Target, ribosomal silencing factor RsfS from Pseudomonadota: MNTDQITAAVVEAIEDIKGQDIVVLDVSAQSSLFERMVIASADSTRQTKAIAHNVQEKLKEAGIPDQGIEGLASGEWVLLDLGSVIVHVMQPAVRQYYNLEALWSAAADQRSRRQSEA

Starting antibody Fv, with heavy (HC) and light (LC) chains each numbered sequentially: VH: QVQLVQSGAEVKKPGASVKVSCKAFGYTFKFYIIHWVRQAPGQGLEWVGWIWPLVGITNYAQKFQGRVTMTRDTSISTAYMELSRLRSDDTAVYYCAREKIPGRYLDIWGQGTMVTVSS VL: DIQMTQSPSSVSASVGDRVTIACRASESVSKYLNWYQQRPGKAPQLLIYAADNLESGVPSRFSGSGSGTDFTLTINSLQPEDFATYYCQQTYTSLWTFGGGTKLEIK

Computed backbone of the complex, before any changes:
Amino acid sequence: MNTDQITAAVVEAIEDIKGQDIVVLDVSAQSSLFERMVIASADSTRQTKAIAHNVQEKLKEAGIPDQGIEGLASGEWVLLDLGSVIVHVMQPAVRQYYNLEALWSAAADQRSRRQSEA
Amino acid sequence: QVQLVQSGAEVKKPGASVKVSCKAFGYTFKFYIIHWVRQAPGQGLEWVGWIWPLVGITNYAQKFQGRVTMTRDTSISTAYMELSRLRSDDTAVYYCAREKIPGRYLDIWGQGTMVTVSS
Amino acid sequence: DIQMTQSPSSVSASVGDRVTIACRASESVSKYLNWYQQRPGKAPQLLIYAADNLESGVPSRFSGSGSGTDFTLTINSLQPEDFATYYCQQTYTSLWTFGGGTKLEIK
Repeated sequence: MNTDQITAAVVEAIEDIKGQDIVVLDVSAQSSLFERMVIASADSTRQTKAIAHNVQEKLKEAGIPDQGIEGLASGEWVLLDLGSVIVHVMQPAVRQYYNLEALWSAAADQRSRRQSEA
Repeated sequence: QVQLVQSGAEVKKPGASVKVSCKAFGYTFKFYIIHWVRQAPGQGLEWVGWIWPLVGITNYAQKFQGRVTMTRDTSISTAYMELSRLRSDDTAVYYCAREKIPGRYLDIWGQGTMVTVSS
Repeated sequence: DIQMTQSPSSVSASVGDRVTIACRASESVSKYLNWYQQRPGKAPQLLIYAADNLESGVPSRFSGSGSGTDFTLTINSLQPEDFATYYCQQTYTSLWTFGGGTKLEIK
């Protein structure tokens, strides 16, 4: 599977468990380690964990086993490493506090401008 | 197992810069925020700022804005803190520490790097 | 920035004593307050996070309490290894601040 296919499967697995506010960012201009960051929110820590487990299971079934998972104990922010795609499932307050969205706005604006100039 | 190992002590003149390194072992470096905290001799802890190694985003205490630069090299699991225009009151032990995400606390600390600024 | 005030600045106590250290925030930090122990010549070590959660491996004689602006670290039945400096820290805002420290000395 290529990065776009992995991303699509991740989004679908998040939606299966009613993940909210799903954002996909192309971070290849800012990082050489991975190409996409997928961020979603859940109403409870139990739902956060369920989403993360469903993503992990669905991608494993598709031949993409995770390379690591962090944050399952608390469920406030679960991070799943799928290689070219990094998945963040976060409680809304945690997402606001760390403010990853400011980075996304900058990254998205720069990516859009680069593509239109090419 | 999990540890942070810092570069050795530095002696600098006023006006110079210093760059302290912090190498991570035993965990996935890029996913954890690295904080820098300093402690002047006989004084308390002072938060300097943090870097998110994943994308290189930083956040600095207002006192250090314009003088501190935090960077990282994820290929060698290493974070850096550079402090410029040194003065004698920058003499301190500089610690790096890992944030236990999303706990908002520092669970693993480096051994500290003494930076001495003397004329 | 949120100011963190610790009291007392130092305390003398004997092995076996119960000691209480206070930390007050200039504005509410909810439960986002941590406690660290620093032995002489060593890096700080986490004791308590989120006001009252004991870090793994920390002896049960340590406990934390409080929320909002007023927090307490309590050490029951002091041991020789507990003579150290203790720091509180707020992490409610993205600009973290430490208290000034409380030095616990042997009487």

All structures and outcomes here are computed predictions, untested by experiment.

Candidate 1. Is LC Tyr92Trp predicted to be affinity-enhancing, affinity-reducing or neutral?

Result: Neutral in the prediction. Either ring at this CDR-L3 position only grazes target Tyr97, so the larger one gains nothing. The starting design remains the current lead.

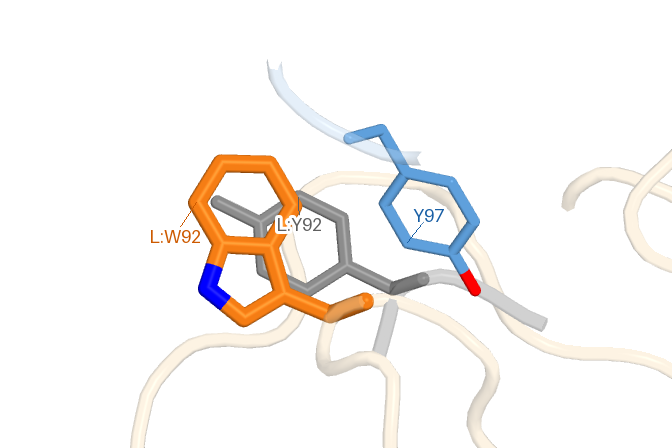
LC Tyr92Trp beside target Tyr97, with the old side chain gray, the new one orange and the target blue. The close-ups each come from a single predicted structure, whose polar contacts are dashed; a bond that most other predictions lack is treated as absent in the text.

Candidate 2. Would ordering HC Tyr32Phe with Leu54Phe be expected to give you a better binder?

Result: No, an equivalent binder is predicted, and neither edit is kept. In CDR-H1, Phe32 still rests against target Glu70 but lacks the hydroxyl that hydrogen-bonds to it. In CDR-H2, Phe54 keeps contact with target Phe34 and adds Ile86. The loss and gain may cancel.

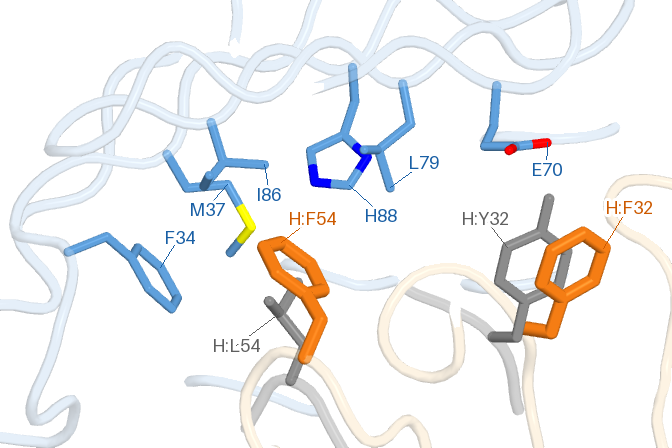
HC Leu54Phe and Tyr32Phe with target Phe34, Glu70 and Ile86.

Candidate 3. Do HC Lys30His, Trp52Phe and Glu99Phe compromise predicted binding relative to the current lead?

Result: Yes, severely. The original residues supply, respectively, a salt bridge to target Asp81, packing against Trp77 and a hydrogen bond to Tyr98. The variant cannot be placed reliably on the target, so its contacts are unknown and no single edit can be blamed.

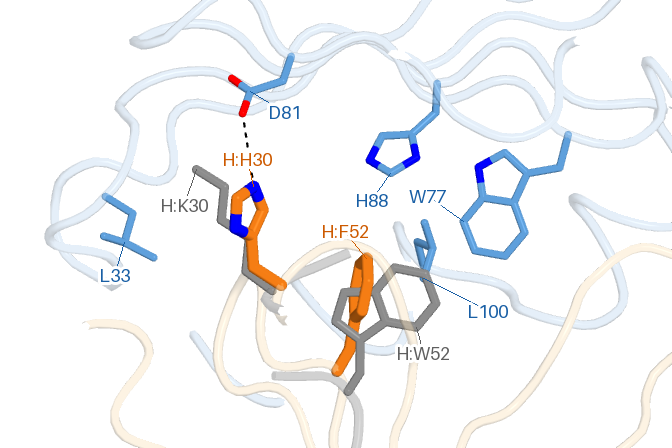
HC Trp52Phe and Lys30His with target Trp77, Asp81 and His88.

Candidate 4. Could HC Phe31Tyr with Arg104Ile give a tighter modelled hold?

Result: No, a far looser hold is predicted. In the current lead, HC Phe31 lies against target Leu79, Asp81 and Ile86, and HC Arg104, in CDR-H3, against target Tyr97. The variant has no dependable bound arrangement to explain the loss.

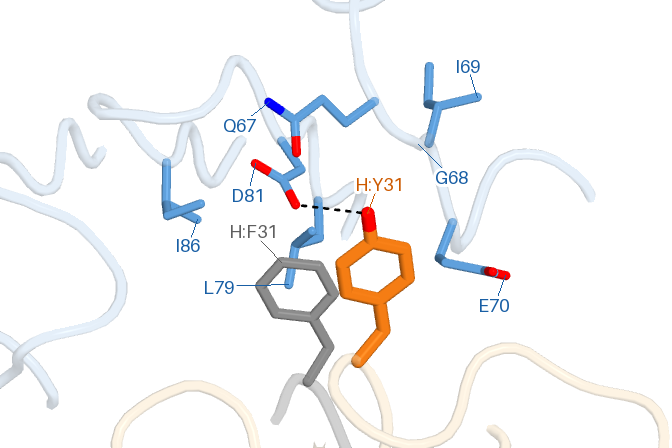
HC Phe31Tyr with target Leu79, Asp81 and Ile86.

Candidate 5. Does HC Phe31Tyr alone give better predicted affinity than the current lead has?

Result: Yes, far better predicted affinity, and this becomes the current lead. The CDR-H1 ring keeps target Leu79 and Asp81, trades Ile86 for Gly68 and Glu70, and gains a hydrogen bond to Asp81. Tyrosine probably suits this partly acidic patch by combining a packing surface with a hydrogen-bond donor. The comparison also implicates HC Arg104Ile in candidate 4.

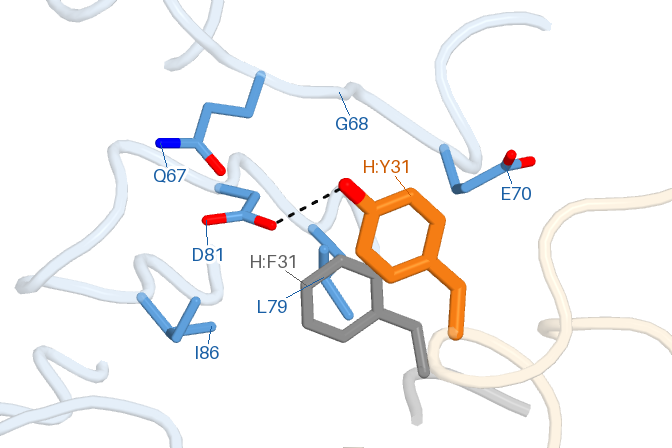
HC Phe31Tyr with target Gly68, Glu70, Leu79 and Asp81.

Candidate 6. How would you classify HC Ile33Trp and Ile101Ala with LC Trp96Tyr: predicted to enhance affinity, reduce it or leave it unchanged?

Result: Strongly affinity-reducing in the prediction. HC Trp33 reaches target Trp77 as well as Tyr98, but HC Ala101 gives up isoleucine's contact with Trp77 and only brushes Tyr98. LC Tyr96 loses the hydrogen bond to target Tyr97. Packing also disappears between HC Leu54 and target Ile86, and between HC Glu99 and target Tyr98. Any of these losses may contribute.

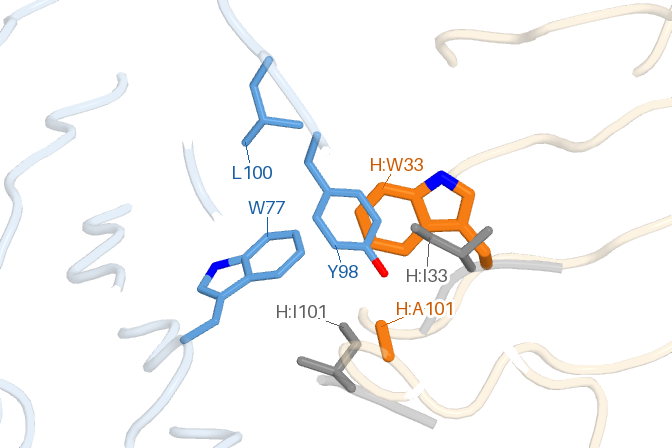
HC Ile33Trp and Ile101Ala with target Trp77 and Tyr98.

Candidate 7. Would you expect a better binder from ordering HC Glu99Leu with Arg104Ile?

Result: No, a much worse binder is predicted, with no trustworthy placement on the target. Leucine cannot reproduce the side-chain hydrogen bond from HC Glu99 to target Tyr98, but HC Arg104Ile is already suspect and could explain the drop alone.

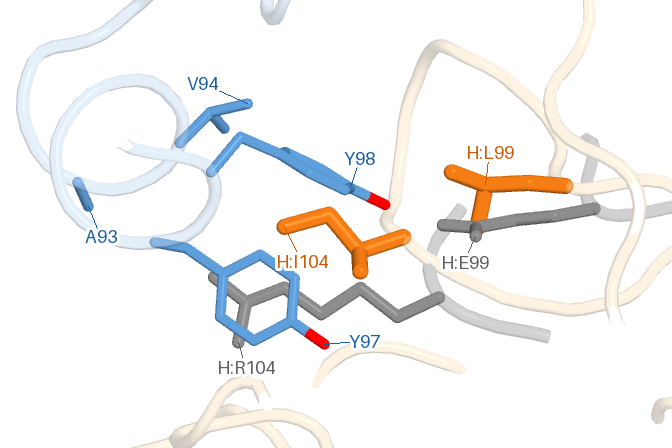
HC Arg104Ile and Glu99Leu with target Tyr97 and Tyr98.

Candidate 8. Does HC Val55Glu with Arg104Tyr compromise computed binding?

Result: Yes, heavily. In CDR-H2, Glu55 keeps target Phe34, adds Met37 and Trp104, and hydrogen-bonds to His88. HC Tyr104 still meets target Tyr97, and HC Trp52 gains target Leu79. These contacts do not explain the decline; burying a carboxylate among nonpolar residues or losing arginine's charge might.

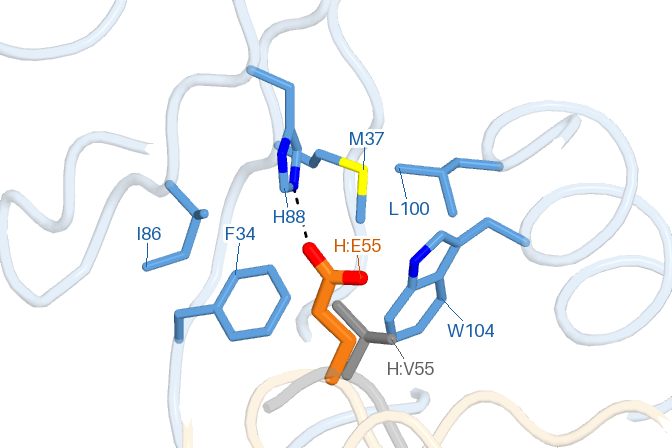
HC Val55Glu with target Phe34, Met37, His88 and Trp104.

Candidate 9. Could HC Ile33Leu with Trp52Tyr tighten the predicted hold?

Result: Yes, a tighter hold is predicted, and both edits join the current lead. Like their predecessors, HC Leu33 contacts target Tyr98, and HC Tyr52 sits against target Trp77, His88 and Leu100. Nearby, HC Ile57 gains target Leu100. A better fit to this largely aromatic surface is plausible, though neither edit can be credited separately.

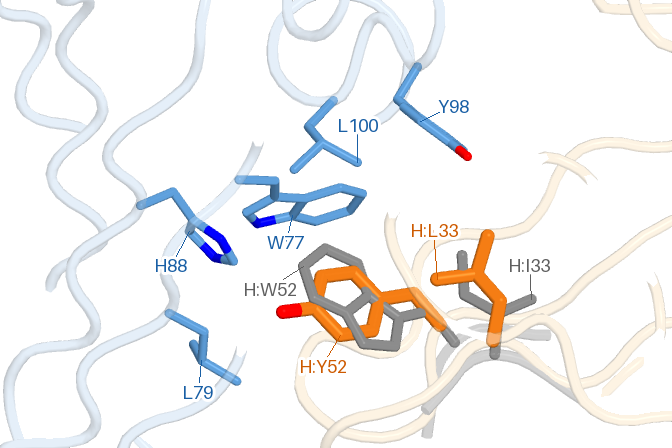
HC Trp52Tyr and Ile33Leu with target Trp77, His88, Tyr98 and Leu100.

Candidate 10. Does HC Asn59Ile give better computed affinity than the current lead has?

Result: No, computed affinity is about equal, and the edit is not kept. Isoleucine at this CDR-H2 position settles against target Leu103, which asparagine only skims, but the added nonpolar contact brings no evident benefit.

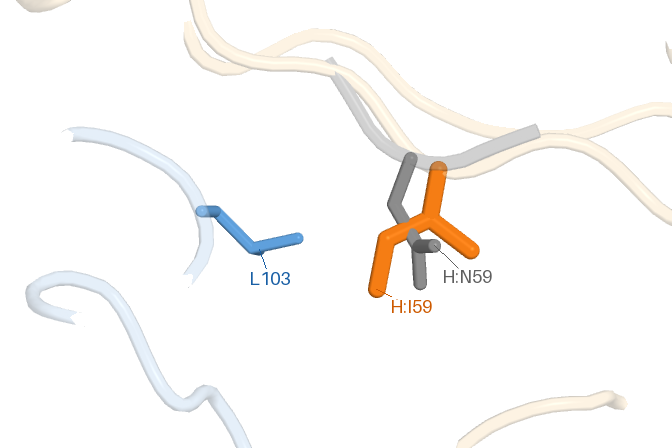
HC Asn59Ile with target Leu103.

Candidate 11. Is the combination of HC Lys30Tyr, Tyr31Lys and Arg104Ile modelled as affinity-enhancing, affinity-reducing or neutral?

Result: Sharply affinity-reducing, as modelled. The salt bridge to target Asp81 moves from HC position 30 to 31, while HC Tyr30 hydrogen-bonds to Asp81 and meets target Leu33 and Phe34. However, HC Lys31 lacks tyrosine's contacts with target Gly68 and Glu70, and HC Ile104 leaves target Tyr97, merely grazing Tyr98. Neighbouring contacts shift too. Keeping Asp81 paired apparently cannot offset these changes.

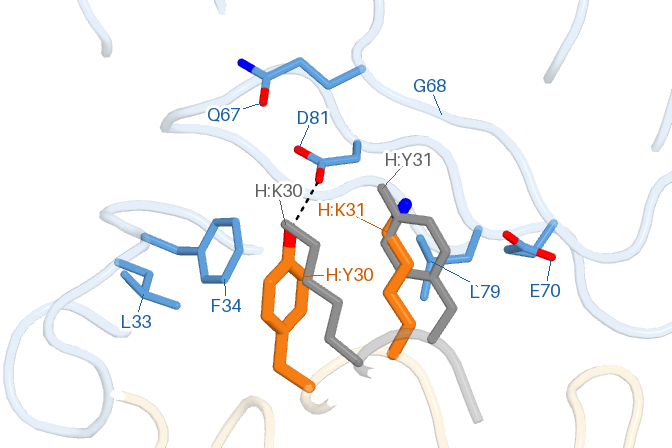
HC Tyr31Lys and Lys30Tyr with target Phe34, Glu70 and Asp81.

Candidate 12. Would ordering HC Lys30Ser and Arg104Asp with LC Trp96Phe give you a better predicted binder?

Result: No, a far worse one is predicted. HC Ser30 and Asp104 make no lasting target contact, giving up the Asp81 salt bridge and Tyr97 packing. LC Phe96 touches target Tyr97 but lacks tryptophan's hydrogen-bond donor. HC Pro102 loses target Ser74 and Glu76, and a new backbone hydrogen bond from HC Gly103 to target Tyr98 seems insufficient compensation.

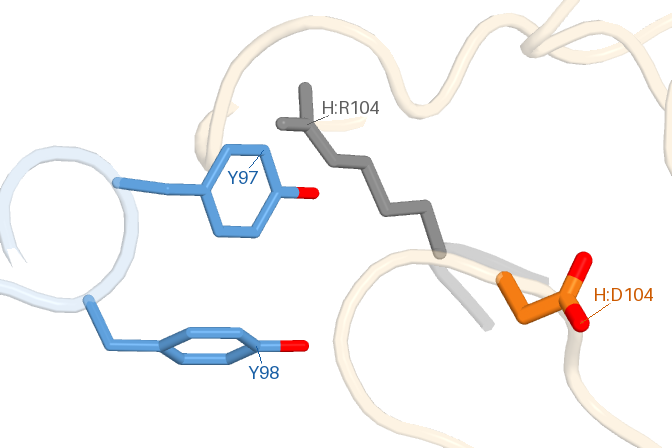
HC Arg104Asp with target Tyr97 and Tyr98.

Candidate 13. Do HC Lys30Thr, Val55Ile and Ile101Leu compromise predicted binding?

Result: No, the prediction roughly matches the current lead, which stays unchanged. HC Leu101 retains target Trp77, while HC Ile55 keeps target Met37 and exchanges Phe34 for Val27 and Trp104. HC Thr30 loses the salt bridge to target Asp81, suggesting that the bridge is dispensable or that the other edits compensate.

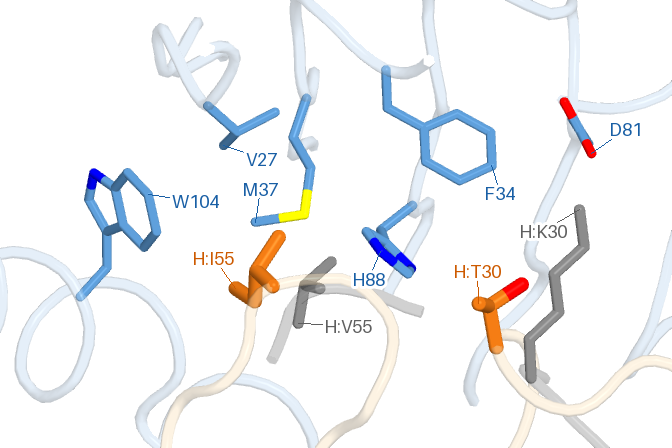
HC Val55Ile and Lys30Thr with target Val27, Met37, Asp81 and Trp104.

Candidate 14. Could HC Ile57Leu, Lys100Glu and Gly103Lys give a tighter computed hold?

Result: Yes, the computed hold is tighter, and all three edits are kept. HC Leu57 retains target Leu100, Leu103 and Trp104. HC position 100 has no persistent target contact before or after, and HC Lys103 adds only a light touch on target Tyr98. Between them, HC Ile101 gains target Tyr98, and HC Pro102 gains target Val94 and Tyr98 while losing Ser74. HC Tyr32 loses target Glu70. CDR-H3 may be seated better, but no edit is isolated.

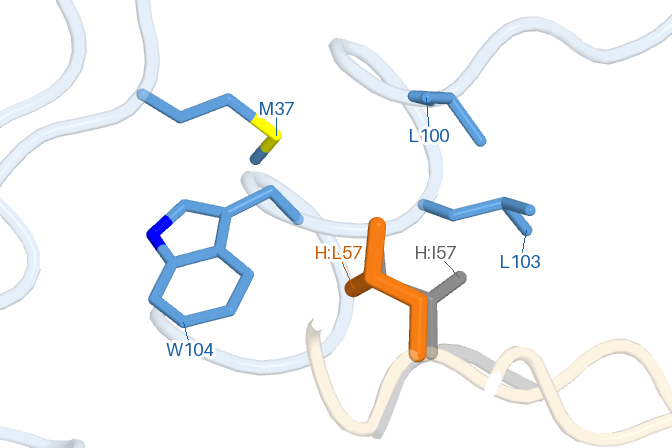
HC Ile57Leu with target Leu100, Leu103 and Trp104.

The best design overall is candidate 14, predicted to bind far better than the start. It carries HC Phe31Tyr, Ile33Leu, Trp52Tyr, Ile57Leu, Lys100Glu and Gly103Lys.

Final sequence: VH: QVQLVQSGAEVKKPGASVKVSCKAFGYTFKYYLIHWVRQAPGQGLEWVGWIYPLVGLTNYAQKFQGRVTMTRDTSISTAYMELSRLRSDDTAVYYCAREEIPKRYLDIWGQGTMVTVSS VL: DIQMTQSPSSVSASVGDRVTIACRASESVSKYLNWYQQRPGKAPQLLIYAADNLESGVPSRFSGSGSGTDFTLTINSLQPEDFATYYCQQTYTSLWTFGGGTKLEIK

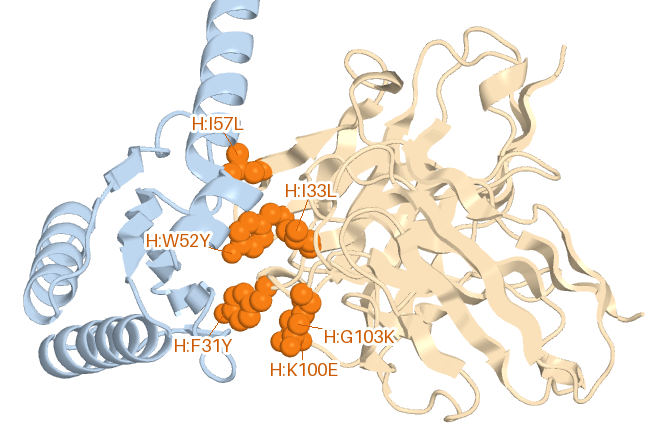
The final complex, with the target pale blue, the binder pale orange and side chains that differ from the start as orange spheres.

Against RsfS, the predictions most clearly favor tyrosine at HC 31, hydrogen-bonding to target Asp81. They also favor HC Leu33 paired with Tyr52 against target Tyr98, Trp77 and His88. Aliphatic side chains at HC 54, 55 and 57 suit the target's nonpolar surface around Phe34, Ile86 and Leu103, while HC Ile101 and Pro102 cover target Trp77 and Tyr98.

The favored designs keep HC Glu99 hydrogen-bonded to target Tyr98, and surround target Tyr97 with HC Arg104, LC Trp96 and backbone hydrogen bonds from LC Thr91 and Thr93. Above all, the predictions argue against replacing HC Arg104, since every candidate that does so fares far worse. Less certainly, because these edits never appear alone, they discourage a negative charge at HC 55, tryptophan at HC 33, alanine at HC 101, and replacing HC Glu99 or LC Trp96.